# Mutating a nanobody against a MORN repeat protein

The target is a MORN repeat variant from Lishizhenia.

Target sequence, possibly a single domain: MKHLKFLTAVLLSTTLVACGSSDEKKENKTEEQSIDLASLPLKDTTDNNIYQEWYEGHKQIKIKGGLDKDGKRHGVWKFYDVDGKDRSITTYKNGLRHGHTVVYYPNGMLNYKGEYDNDSTVGEWKFYMPDGSISKIVNYDEEK

Starting nanobody, numbered sequentially along the chain: EVQLVESGGGLVQAGGSLRLSCVASGIDLSKRLLAWYRQPPGNERDWVATIYKGLPSYADSVKGRFTVSRDNAKNTLYLQMNSLEPEDTATYYCWDLENDIWGQGTLVTVSS

Every structure and every verdict on binding here comes from computation, not from experiment.

## 1. L55→F

In the binder's CDR2, L55 rests against target H100. What does a larger, aromatic side chain do here?

Result: The modelled interface is essentially unchanged, so the starting design stays. F55 finds no steady partner. Binder Y52 and K53 trade hydrogen bonds with target Y104 for polar contacts with target K78 and D86, so gains and losses may cancel.

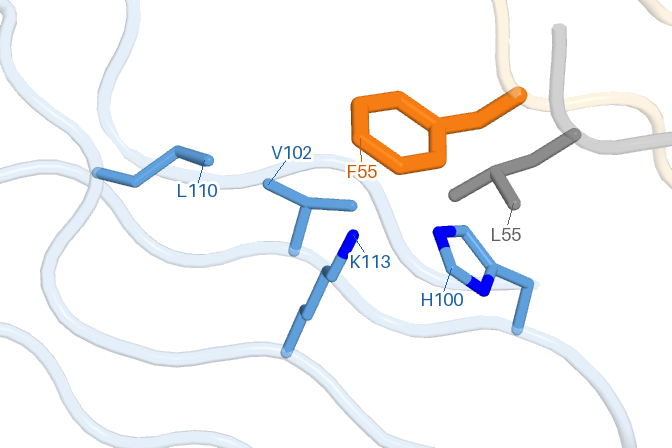
L55→F, with the old side chain gray, the new one orange and target H100, V102, L110 and K113 blue. Dashes in these pictures mark polar contacts in a single prediction; some don't hold up in repeat predictions, and the text doesn't count them.

## 2. L33→D/S57→Y

Binder L33, in CDR1, touches target V76, K78 and I89, while S57, in CDR2, hydrogen-bonds to target T91. How do an acid and an aromatic ring fare in their places?

Result: The modelled interface deteriorates sharply, and both mutations are dropped. D33 forms a salt bridge with target K78 but lies near the like-charged D86. Y57 meets target H100 instead of T91. Charge repulsion, lost nonpolar packing or the missing hydrogen bond could each be responsible.

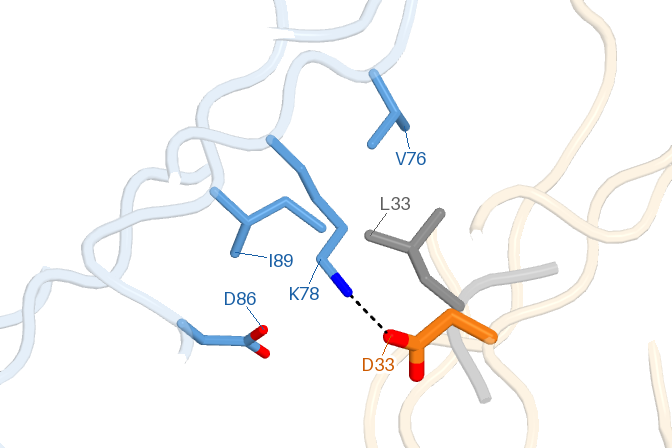
L33→D beside target V76, K78, D86 and I89.

## 3. L55→F/L97→Q

Binder L55 touches target H100. In CDR3, L97 lies against target K64 and K78, and its backbone hydrogen-bonds to K64. What happens when phenylalanine at 55 is paired with glutamine at 97?

Result: The modelled interface improves, making this the best design so far. Q97 keeps the K64 contacts and adds a hydrogen bond to that residue's backbone, while F55 only grazes target K113. Since L55→F alone makes little difference, the polar glutamine probably supplies the gain, although it is not tested without F55.

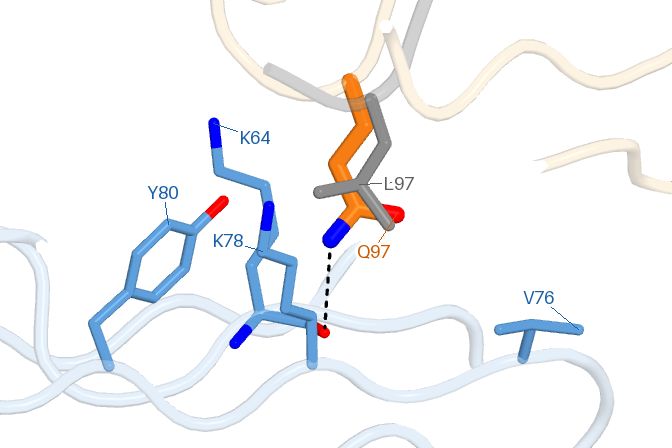
L97→Q with target K64, V76, K78 and Y80.

## 4. S57→G

In the best design so far, binder S57 lightly touches target V76, T91 and H100. What follows from removing its side chain?

Result: The modelled interface deteriorates badly, so serine stays. G57 has no stable contact, although binder Q97 gains contacts with target K78 and Y80. Glycine may loosen CDR2, and it lacks the hydroxyl that bonds to T91 in the starting design.

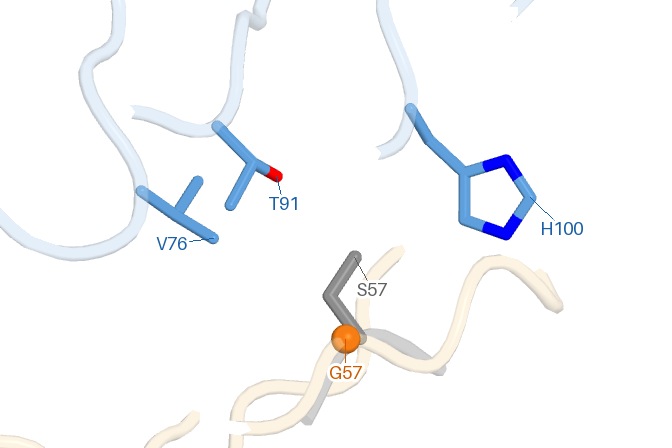
S57→G near target V76, T91 and H100.

## 5. T50→L

Binder T50, in CDR2, sits against target V76. How does a larger, more hydrophobic residue suit this spot?

Result: There is a steep deterioration in the modelled interface, and T50 is retained. L50 still touches V76, but amid other shifts, binder R45 loses target N48 and binder Y52 loses its hydrogen bond to target K78. The added bulk may disturb how the surrounding surface fits.

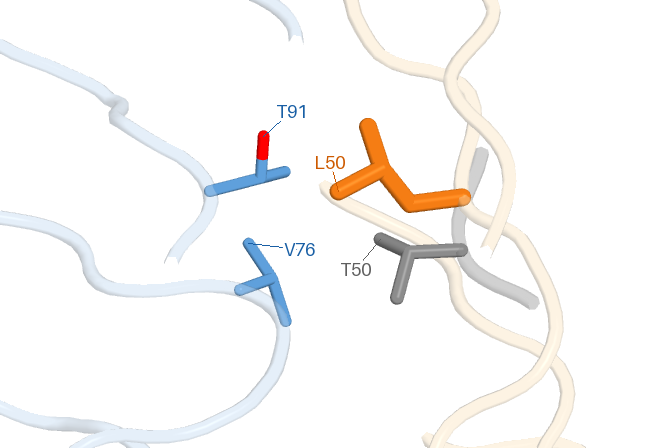
T50→L next to target V76 and T91.

## 6. T50→D

What if binder T50, with its contact on target V76, becomes a short, charged aspartate?

Result: The modelled interface holds level, and the mutation is not carried forward. D50 maintains the V76 contact, and binder Q97 picks up target K78 and Y80. Set beside the leucine variant, this suggests that size matters more than hydrophobicity at position 50.

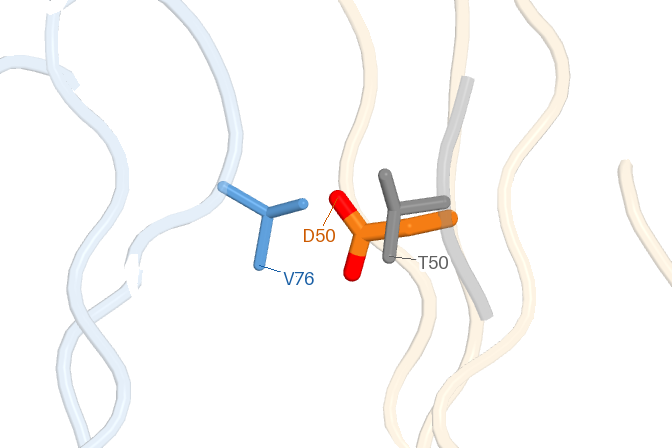
T50→D against target V76.

## 7. D100→L

Binder D100, in CDR3, only brushes target T46, Q52 and K64. What is the effect of making it nonpolar?

Result: The modelled interface deteriorates severely, and D100 stays. The variant cannot be placed reliably on the target, so there are no new contacts to interpret. Leucine may simply be a poor match for these polar neighbours.

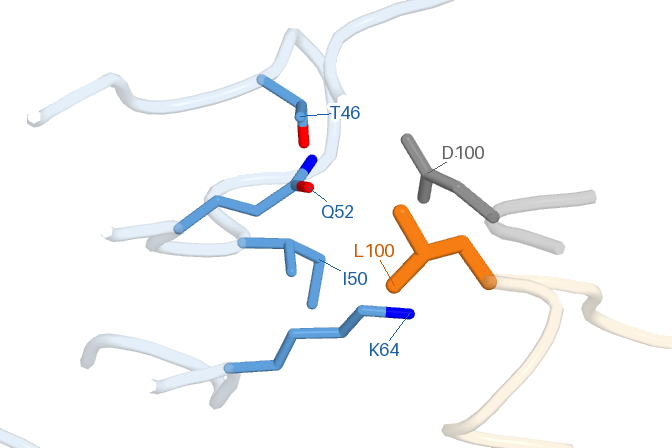
D100→L with target T46, I50, Q52 and K64.

## 8. P56→I

Binder P56, in CDR2, makes only glancing contact with target H100. What comes of exchanging its rigid ring for isoleucine?

Result: The modelled interface improves, and I56 joins F55 and Q97 in the best design so far. I56 itself hardly reaches H100, but binder F55 now settles on target V76 and I89, and binder Y52 on target K78. The benefit looks indirect: removing proline may free the loop to seat its aromatic residues.

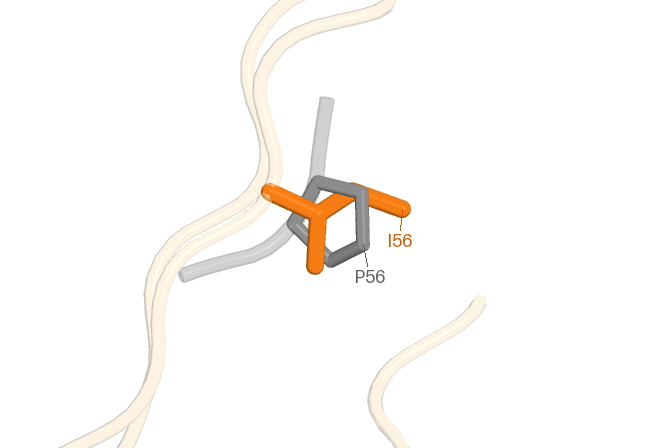
P56→I, with no target residue close enough to be drawn.

## 9. I56→S/Q97→V

Binder I56 skims target H100, while Q97 lies against target K64, bonds to it through the backbone and hydrogen-bonds to target Y80. What if position 56 turns polar and 97 nonpolar?

Result: A large deterioration of the modelled interface follows, and neither mutation is kept. S56 makes a backbone hydrogen bond to H100. V97 retains only its backbone bond to K64, and binder Y52 loses target K78. Losing glutamine's reach and amide is a plausible cause, but the two mutations are not separated.

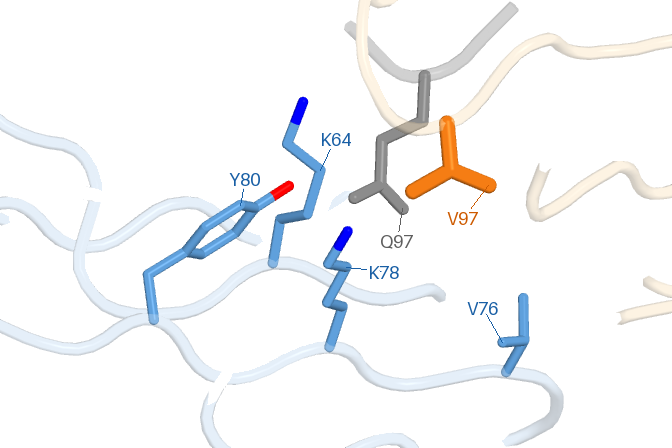
Q97→V among target K64, V76, K78 and Y80.

## 10. S57→R

Binder S57 now nestles against target T91 and hydrogen-bonds to it. How does a long, positive arginine compare?

Result: The modelled interface deteriorates drastically, so S57 remains. No dependable arrangement of the complex emerges. Together with the glycine and tyrosine variants, this suggests a site suited to a small hydrogen-bonding side chain.

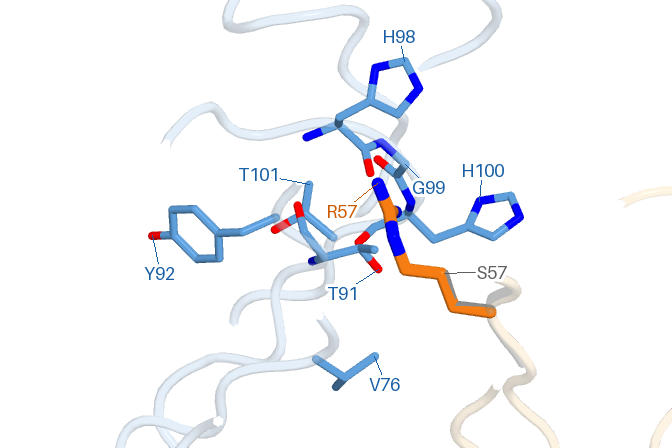
S57→R laid onto the earlier design's pose, with target residues including V76, T91, H98 and H100.

## 11. I56→A/D100→N

Binder I56 has a faint contact with target H100, as binder D100 does with target T46 and K64. What happens when the first is shortened and the second loses its charge?

Result: Little changes in the modelled interface overall, and the best design so far stands. A56 bonds to H100 through its backbone, N100 stays at the fringe, and binder F55 loses target V76 and T101. Unless the mutations offset each other, neither bulk at 56 nor charge at 100 seems essential.

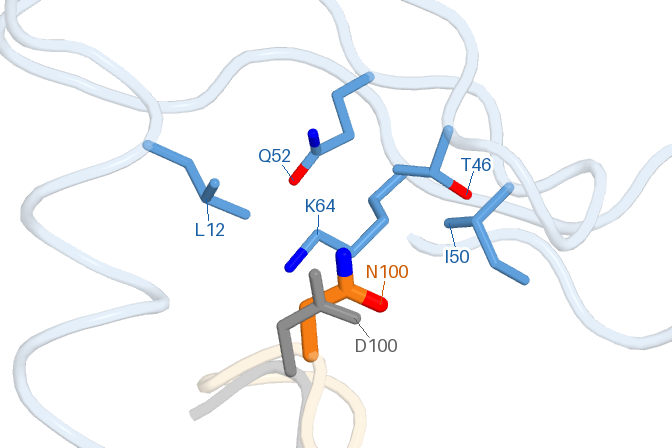
D100→N near target L12, T46, I50, Q52 and K64.

## 12. K53→Y

In CDR2, binder K53 forms a salt bridge with target D86. What does an uncharged aromatic residue do in its place?

Result: The modelled interface comes out about even, and K53 is kept. Y53 has no lasting target contact, and binder E44 loses a hydrogen bond to target N49. The salt bridge apparently adds little, perhaps because water competes for both charges.

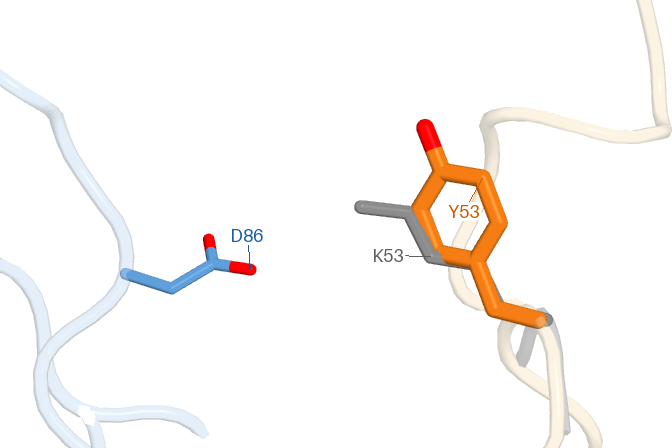
K53→Y beside target D86.

## 13. I56→L

Binder I56 is only just in contact with target H100. Does moving its branch point, by switching to leucine, alter anything?

Result: The modelled interface neither improves nor deteriorates appreciably, so I56 stays. L56 touches H100 just as lightly. This fits the idea that the absence of proline matters more here than the exact side chain.

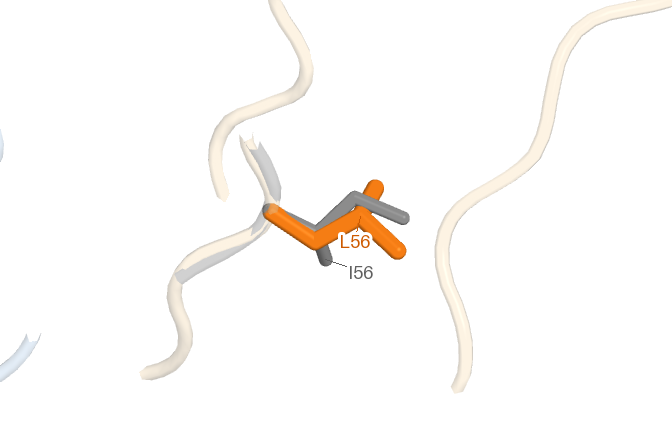
I56→L, with no target residue near enough to appear.

## 14. D100→Y

Binder D100 sits at the edge of target T46 and K64. How does a large ring with a hydroxyl fare there?

Result: The modelled interface deteriorates greatly, and the variant is set aside. The nanobody shifts on the target, with Y100 lying against target L4. Given the leucine and asparagine variants, a compact polar residue here may help preserve the binder's placement.

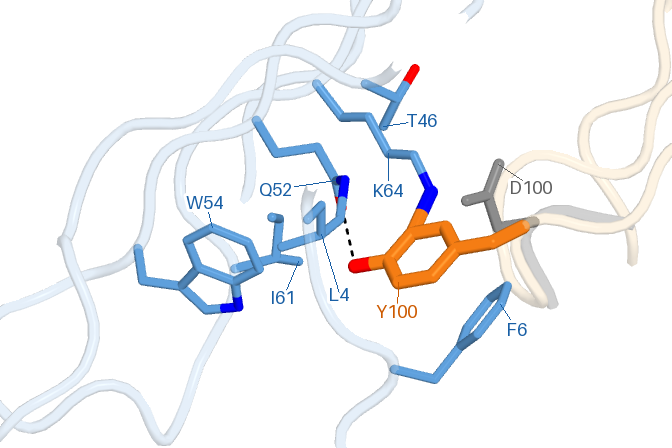
D100→Y with target residues including L4, F6, T46 and K64.

## 15. T50→S/Q97→N

Binder T50 touches target V76, while Q97 leans on target K64 and hydrogen-bonds to both K64 and Y80. What follows when each loses a carbon but keeps its polar group?

Result: The modelled interface deteriorates, and neither mutation is adopted. S50 still meets V76. N97 keeps the hydrogen bonds but no longer lies against K64, and binder Y52 loses contacts with target K78 and D86. Asparagine may be too short, though serine could share the blame.

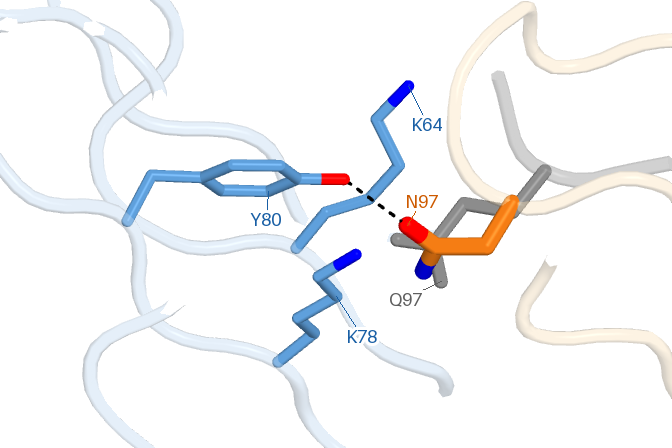
Q97→N with target K64, K78 and Y80.

## What the target wants from a binder

The best design overall is L55→F/P56→I/L97→Q. Its modelled interface improves greatly on the starting one and is predicted with confidence.

Final sequence: EVQLVESGGGLVQAGGSLRLSCVASGIDLSKRLLAWYRQPPGNERDWVATIYKGFISYADSVKGRFTVSRDNAKNTLYLQMNSLEPEDTATYYCWDQENDIWGQGTLVTVSS

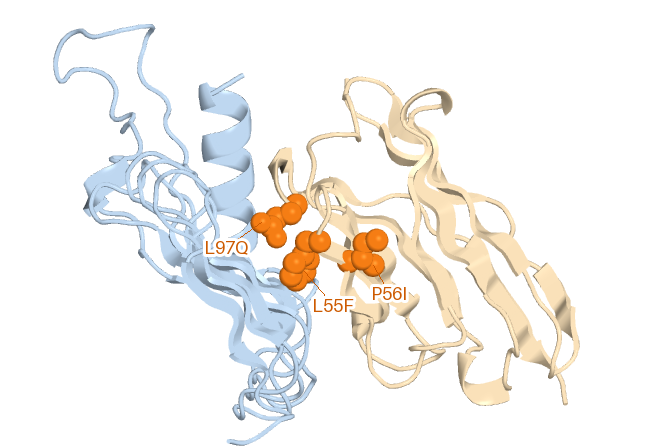
The whole final complex, with the target pale blue, the binder pale orange and the side chains that differ from the start as orange spheres.

The predictions favor aromatic residues lying across the target's strands. Binder F55 covers target V76, I89 and H100 to V102, while binder Y52 touches I89 and hydrogen-bonds to target K78 and D86. Binder W47 meets target G75, V76 and T91, and binder W95 and W102 share target I50. Y52 and these tryptophans are never mutated, so their importance is inferred from contacts alone.

Around them, the predictions favor polar binder residues of a particular size: glutamine at 97 to span target K64 and Y80, serine at 57 for target T91, a compact residue such as threonine at 50, and aspartate or perhaps asparagine at 100. Position 56 does better with isoleucine or leucine than with proline, and position 53 can spare its salt bridge.

They disfavor leucine at 50, glycine or bulky residues at 57, and leucine or tyrosine at 100, however slight that position's contacts look. An acid at 33 and shorter side chains at 97 also look risky, though that evidence comes only from paired mutations.